# Designing a minibinder against OsmC

Target, the osmotically inducible protein OsmC from Synechococcus: MSTVITCRYLGDLETEARHEGSATRLRTDAPLDNNGKARTFSPTDLLATALGTCLLTIMGITARNHGFALESCGADVVKTMSTTPPRRVESLAARVALPKGLSSHQRQLLMQAALHCPVMNSIGPGIKITMEFLNHLNDGPAEK

Starting binder, 64 residues: NEFRVTITRDFDGVPLPMVSEDASEEEIDELLKLAEFALERFKNDPEALAKVQREYDKILRRKQ

Predicted structure:
Amino acid sequence: MSTVITCRYLGDLETEARHEGSATRLRTDAPLDNNGKARTFSPTDLLATALGTCLLTIMGITARNHGFALESCGADVVKTMSTTPPRRVESLAARVALPKGLSSHQRQLLMQAALHCPVMNSIGPGIKITMEFLNHLNDGPAEK
Amino acid sequence: NEFRVTITRDFDGVPLPMVSEDASEEEIDELLKLAEFALERFKNDPEALAKVQREYDKILRRKQ
């Protein structure tokens, strides 16, 4: 079964993509350093987003299959663009927060699952990917 | 953070558990388990296996 995504140029370096199976929509804008206004995700930001959400999804599937909860799990992804031509994503650095109440065995199941992340496995070798597993992403007041 | 484990997939496409200078004994044990998992995953890819084995040996030396 195939997934259909339709993409349309809206002008002013903005686009819209529609997930045809669900009718959900997503907007992009070019980033500030590439003639855009960064009003929302850029196309390369979506690559970073795909990594972060894929890690959480595969860990969620793993937790479900093993009968434990994955509350307060999150991932922050830092995208770094190349400084030499061609313009490309050079690295994606994911920091993944694991809940504090997990056993060592449960943490291993999640980290091993991340090694099978289909987004990571689909991204070609020209991009460096780092996955850092830790107990906290951000406890700062600014999030409230 | 008390717990920190890092996996890096460099430009060669092989994900490697990476040991830091300040890794705790628990973190080293976790990295060894991940490296053992990766050795099994890449057992039929000699080039990747060699890279994972090298990282495993580096992590193992940290237990001594």

The site comprises a target helix running from S104 past H116, a loop around G126, and a strand from K128 to L134. The binder pairs its first strand with that strand and lays its first helix against the target's helix. Below, residues numbered 90 and up are the target's, and lower numbers are the binder's. All structures and binding outcomes here come from computation, and none from experiment.

## Round 1

Would V to L at position 5, with F to L at position 37, make a stronger or a weaker candidate?

Prediction: Weaker, it seems.

On the binder's strand, L5 keeps valine's contact with M111 and backbone hydrogen bond to F133. On its helix, F37 reached Q112, L115 and H116, while L37 reaches only Q112. Either mutation could be responsible, and we keep the starting design.

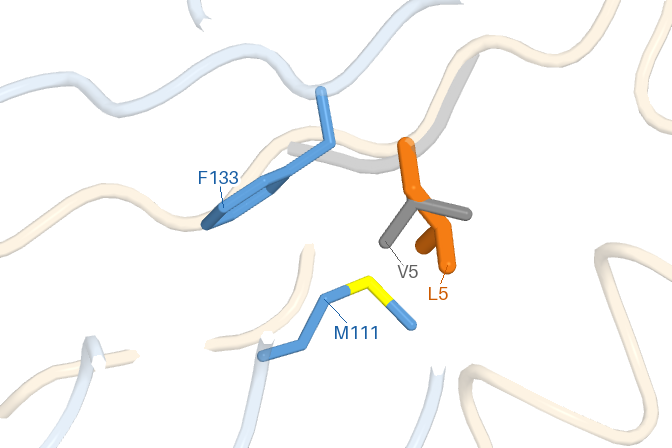
V to L at position 5 beside M111 and F133, with the old side chain gray, the new one orange and target residues blue. These views use one predicted model apiece and draw its polar contacts as dashes; a bond that most other predictions lack is treated as absent in the text.

## Round 2

What is the binding outcome of T to H at position 8 and F to L at position 11?

Prediction: No meaningful shift.

H8 rests against K128, as threonine did. In the binder's loop, L11 gives up P125 but still meets G126, I127 and K128, adding a backbone hydrogen bond to G126. The changes may offset each other, and neither is kept.

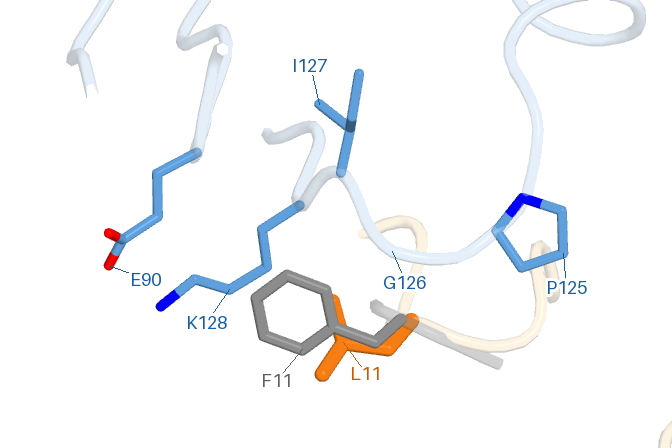
F to L at position 11, near target residues P125 through K128.

## Round 3

Do E to F at position 2 and F to I at position 11 enhance binding?

Prediction: No, binding is essentially unaltered.

E2 only grazed N135, whereas F2 lies against H136. I11 retains just G126, to which it gains a backbone hydrogen bond. Position 11 appears to tolerate smaller hydrophobic residues, but we carry neither mutation forward.

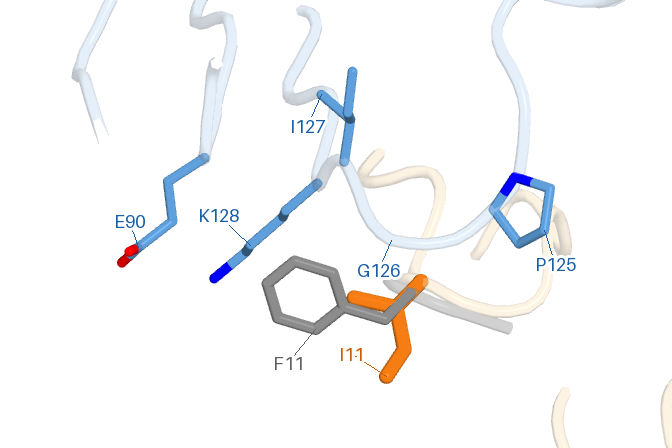
F to I at position 11, with target residues E90 and P125 through K128.

## Round 4

Do F to M at position 3, R to K at position 9 and F to V at position 37 bring stronger binding than the best design so far?

Prediction: No, binding weakens.

M3 abandons R107, M111 and F133 for N135, and V37 loses H116. R9 hydrogen-bonded to the target backbone at M120, I123, G124 and I127; K9 manages only M120 and I123. Arginine's broad guanidinium group plausibly serves this cluster of carbonyls better, though the blame cannot be separated. All three are dropped.

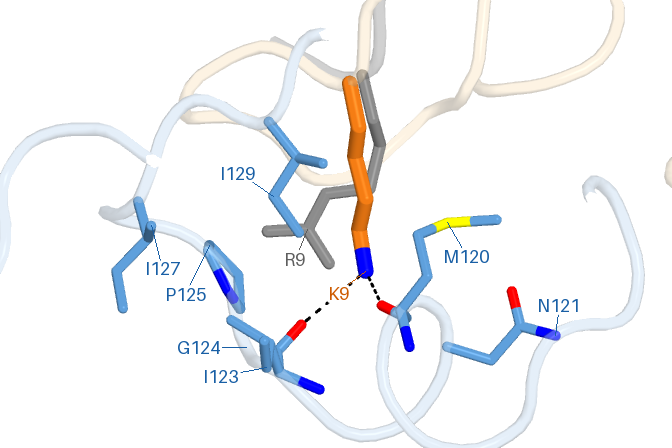
R to K at position 9, among M120, I123, G124, I127 and I129.

## Round 5

Can you tell whether F to Y at position 3, R to P at position 9 and E to L at position 26 improve or worsen binding?

Prediction: They worsen it greatly.

Y3 trades M111 for L134 and N135. P9 loses all of arginine's hydrogen bonds, including the strand pairing with I129, since proline has no backbone NH to donate. On the binder's helix, L26 cannot form glutamate's salt bridge with R107. These polar losses are the likely cost, and the set is discarded.

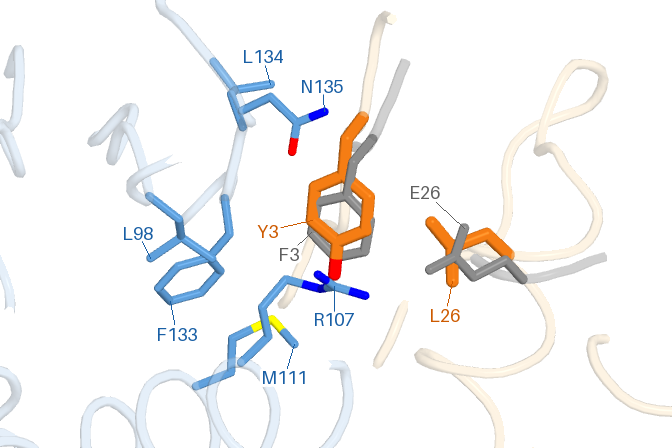
F to Y at position 3 and E to L at position 26, around R107, M111 and F133.

## Round 6

Which way does affinity move with K to V at position 33 and L to M at position 34?

Prediction: Upward.

V33 touches Q108, as lysine did, and M34 narrows leucine's contacts from Q108, M111 and Q112 to M111 alone. These helix contacts do not explain the gain. Elsewhere, T8 now hydrogen-bonds to T130, and F11 reaches E90 and bonds to the G126 backbone, so the binder may sit slightly differently. This becomes the best design so far.

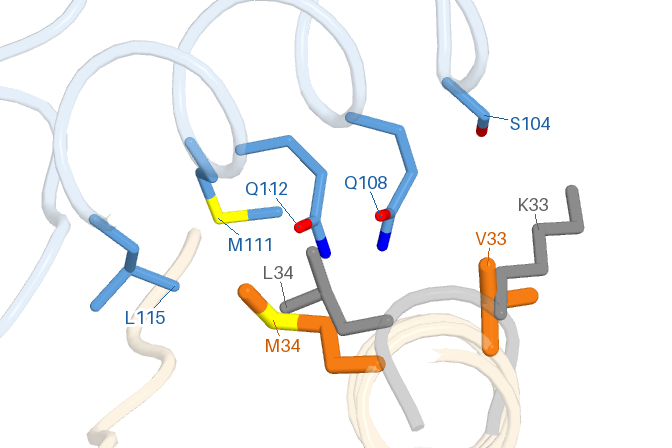
K to V at position 33 and L to M at position 34, facing Q108, M111 and Q112.

## Round 7

Would E to D at position 2, F to H at position 3 and E to H at position 30 give a stronger or a weaker candidate?

Prediction: Far weaker, it seems.

The variant has no reliable modelled placement, so we can only consider what is replaced. E2 formed a salt bridge with K100, F3 nestled against R107, M111 and F133, and E30 paired with R107. Histidine is more polar than phenylalanine and lacks glutamate's negative charge, so both substitutions may hurt. Nothing is kept.

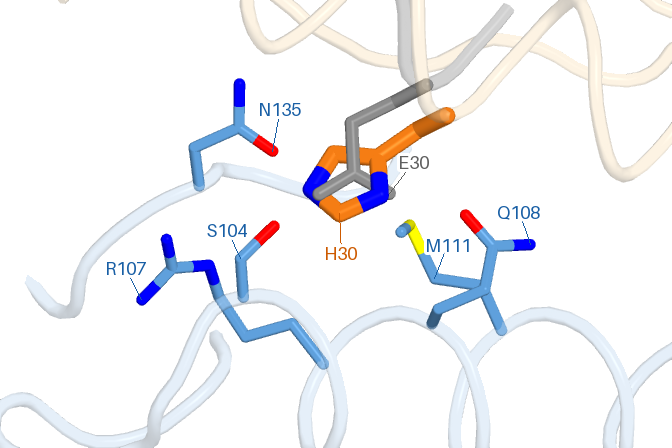
E to H at position 30, with S104, R107 and Q108.

## Round 8

What happens to binding with F to L at position 3 and F to A at position 37?

Prediction: A reduction.

L3 holds R107 but loses M111, F133 and N135, while A37 scarcely reaches Q112, which phenylalanine covered. The R4 salt bridge with E132 also disappears. Smaller side chains probably leave these surfaces underfilled, and we decline both.

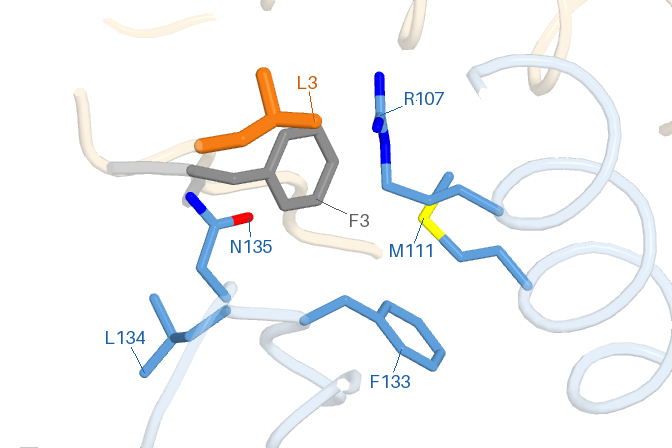
F to L at position 3, near R107, M111 and F133.

## Round 9

Do F to L at position 37 and R to K at position 41 enhance binding?

Prediction: Yes, they enhance it.

L37 still meets Q112, and K41 preserves arginine's hydrogen bond to H116. E30 gains a hydrogen bond to S104, but the mutated residues' own contacts offer no explanation. Both mutations are adopted. Notice that L37 also appeared in round 1, so its partner mutation or the surrounding design evidently matters.

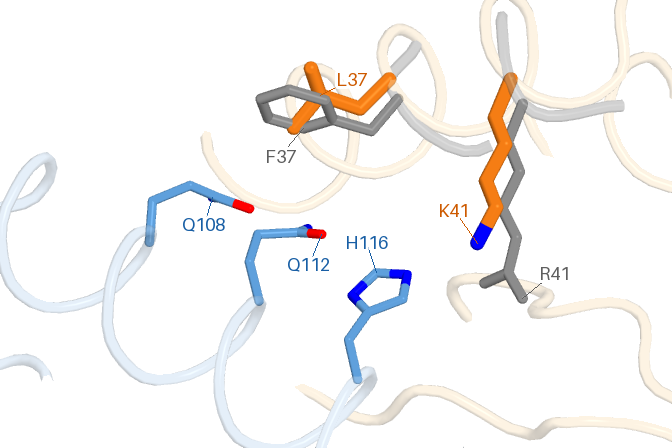
F to L at position 37 and R to K at position 41, beside Q112 and H116.

## Round 10

Does F to Y at position 3 bring stronger binding than the best design so far?

Prediction: Yes, stronger binding results.

Y3 keeps R107 and F133, gives up M111 and a hydrogen bond to N135, and adds L134. I7 also gains F133. Tyrosine retains the flat ring, and its polar tip may suit this partly charged surface. This lone mutation earns the credit and is kept, which suggests that round 5 suffered from its other changes.

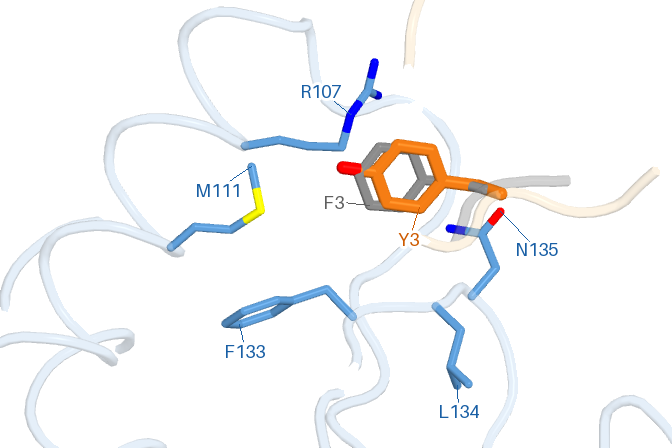
F to Y at position 3, among R107, F133 and L134.

## Round 11

Do R to E at position 4 and V to L at position 5 improve or worsen binding?

Prediction: They worsen it sharply.

R4 formed a salt bridge with E132; E4 puts a negative charge beside that same glutamate. L5 retains valine's contacts with M111 and F133. Repulsion is the natural suspect, although L5 also featured in round 1's decline. Neither goes forward.

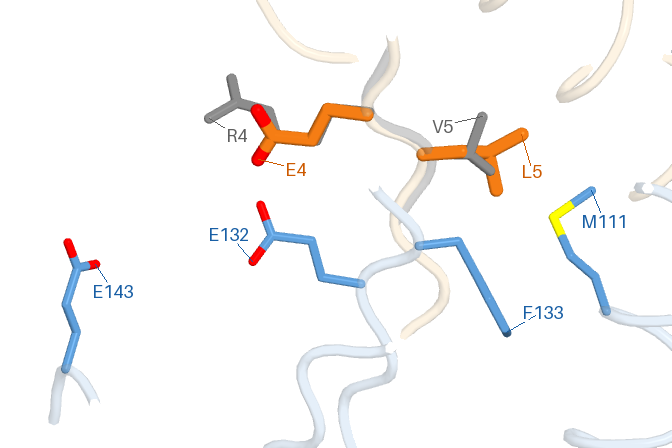
R to E at position 4 and V to L at position 5, opposite M111, E132 and F133.

## Round 12

In which direction does affinity move with E to Y at position 30?

Prediction: Steeply downward.

E30 made a salt bridge with R107 and a hydrogen bond to S104. Y30 loses both, lying against Q108 and M111 and hydrogen-bonding to Q112 instead. The new contacts apparently cannot replace a carboxylate beside the target's arginine, so E30 stays.

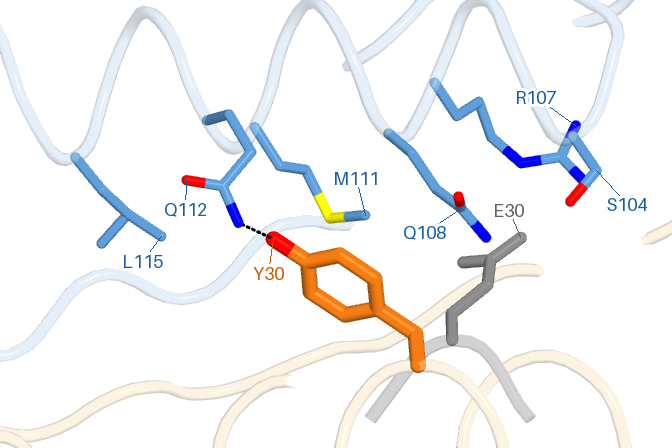
E to Y at position 30, with S104, R107, Q108, M111 and Q112.

## Round 13

Would T to V at position 8, F to Y at position 11 and P to L at position 15 make a stronger or a weaker candidate?

Prediction: Stronger, it seems.

V8 keeps K128 but loses the hydrogen bond to T130. Y11 preserves phenylalanine's contacts and adds a hydrogen bond to E90, as its hydroxyl allows. On the binder's second strand, L15 brushes L115 and H116, where proline had no consistent contact. The E90 bond may help, but credit belongs to the group, and all three are retained.

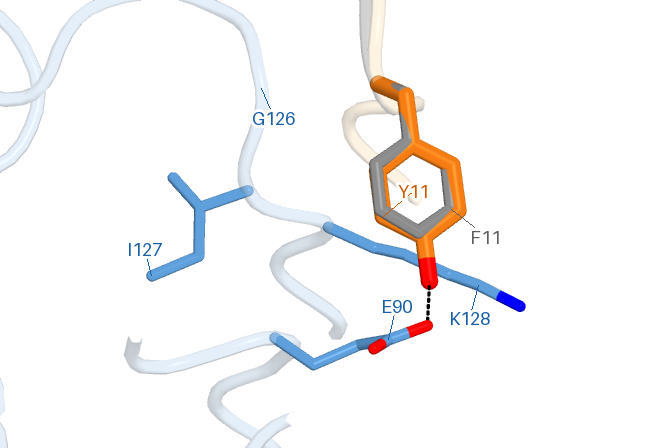
F to Y at position 11, beside E90, G126, I127 and K128.

## Round 14

What is the binding outcome of L to F at position 15 and V to T at position 33?

Prediction: No meaningful shift.

F15 settles against L115, H116 and M120, going well beyond leucine's light touch, and T33 adds a hydrogen bond to Q108. Meanwhile K41 loses its bond to H116, perhaps offsetting the gains. We keep L15 and V33.

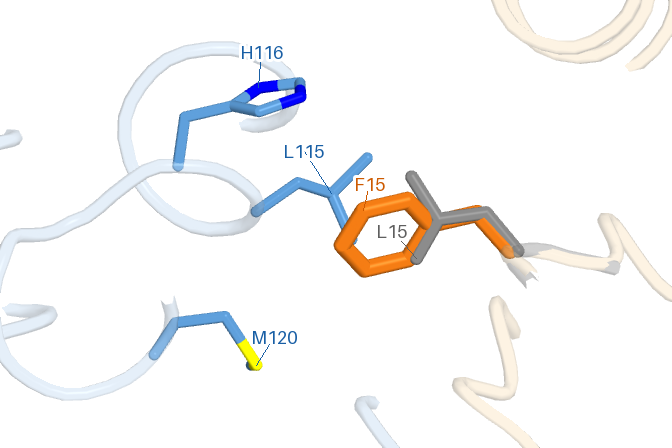
L to F at position 15, against L115, H116 and M120.

## Round 15

Do Y to Q at position 3 and R to Y at position 9 enhance binding?

Prediction: No, they reduce it severely.

No dependable bound arrangement emerges. The mutations remove the ring that lay against R107, F133 and L134, and the arginine that bonded to the backbone of M120, I123 and G124. A tyrosine hydroxyl is unlikely to replace that network. Both are rejected.

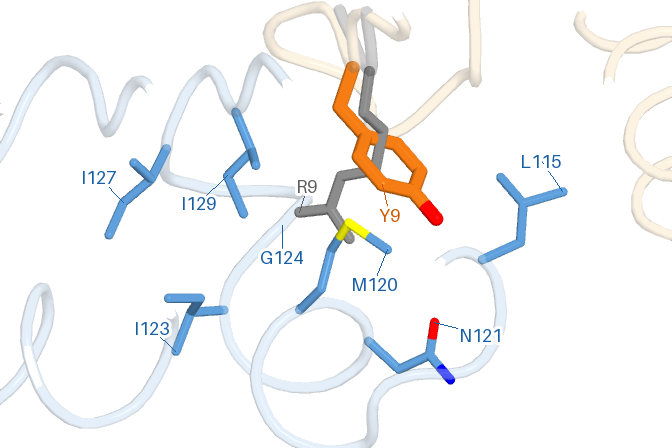
R to Y at position 9, near M120, I123, G124 and I129.

## Round 16

Do Y to Q at position 3 and I to W at position 7 bring stronger binding than the best design so far?

Prediction: No, binding weakens greatly.

Q3 only skims the surface tyrosine covered. W7 keeps isoleucine's contacts with L115 and F133 and its backbone bond to M131. Farther away, E26 loses R107 and E30 loses S104. The missing ring, tryptophan's bulk or both could be responsible, and neither mutation is kept.

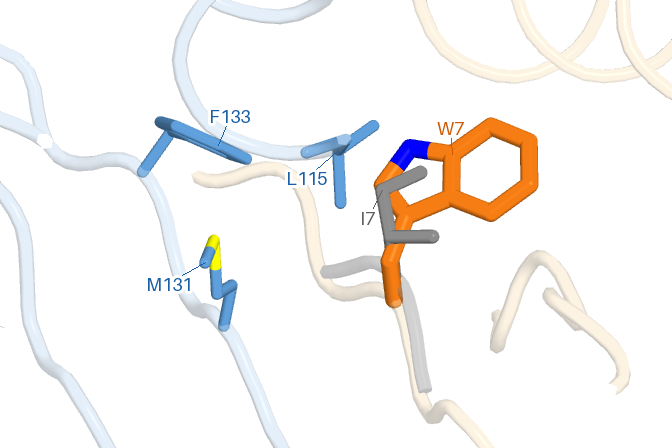
I to W at position 7, with L115, M131 and F133.

## Round 17

Can you tell whether Y to V at position 3 improves or worsens binding?

Prediction: It worsens it.

V3 keeps R107 and gains a backbone hydrogen bond with N135, but loses F133 and L134. Again E26 parts from R107 and E30 from S104. This isolated change suggests that the ring both covers the target's strand and helps seat the binder's helix. Y3 stays.

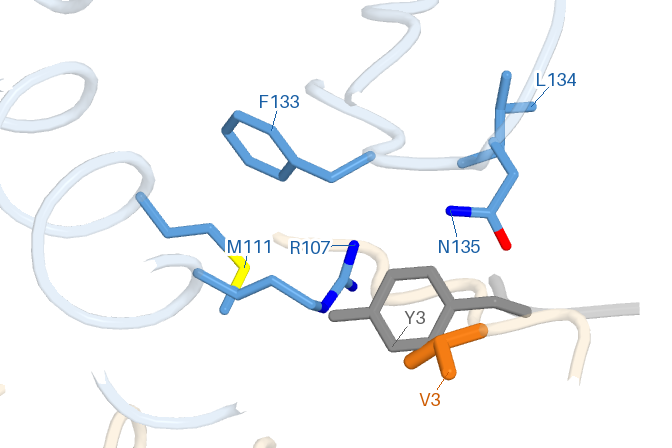
Y to V at position 3, near R107, F133, L134 and N135.

## What the target wants

The best design overall comes from round 13: NEYRVTIVRDYDGVLLPMVSEDASEEEIDELLVMAELALEKFKNDPEALAKVQREYDKILRRKQ

It carries Y3, V8, Y11, L15, V33, M34, L37 and K41. It is predicted to bind far better than the start, with a confidently modelled interface.

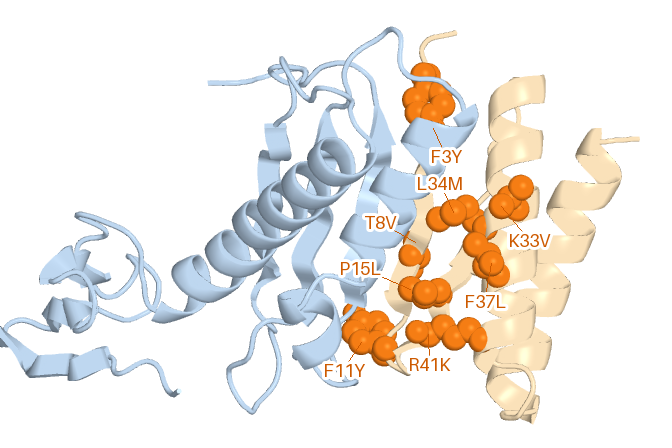
The final complex, with the target pale blue, the binder pale orange and side chains that differ from the start as orange spheres.

The predictions favor a binder strand whose positions 5, 7 and 9 pair with the backbone of F133, M131 and I129, with compact hydrophobic V5 and I7 against M111 and L115. They favor an aromatic residue at position 3, preferably tyrosine, and arginine at position 9 for the carbonyls of the target's loop. Charges should be complementary: R4 opposite E132, and E26 and E30 opposite R107. The clearest evidence concerns positions 3 and 30, which were mutated alone.

Positions 8, 11, 15 and 33 appear more permissive, with Y11 offering a hydrogen bond to E90. Along the binder's helix, the favored combination is medium-sized hydrophobic residues at 34 and 37 against Q112, and a hydrogen-bond donor at 41 for H116.

The predictions argue against removing the ring at position 3, replacing R9 or E30, or placing an acid beside E132. Larger residues at 5 and 7 and very small ones at 37 are also suspect, though they were only tried alongside other mutations.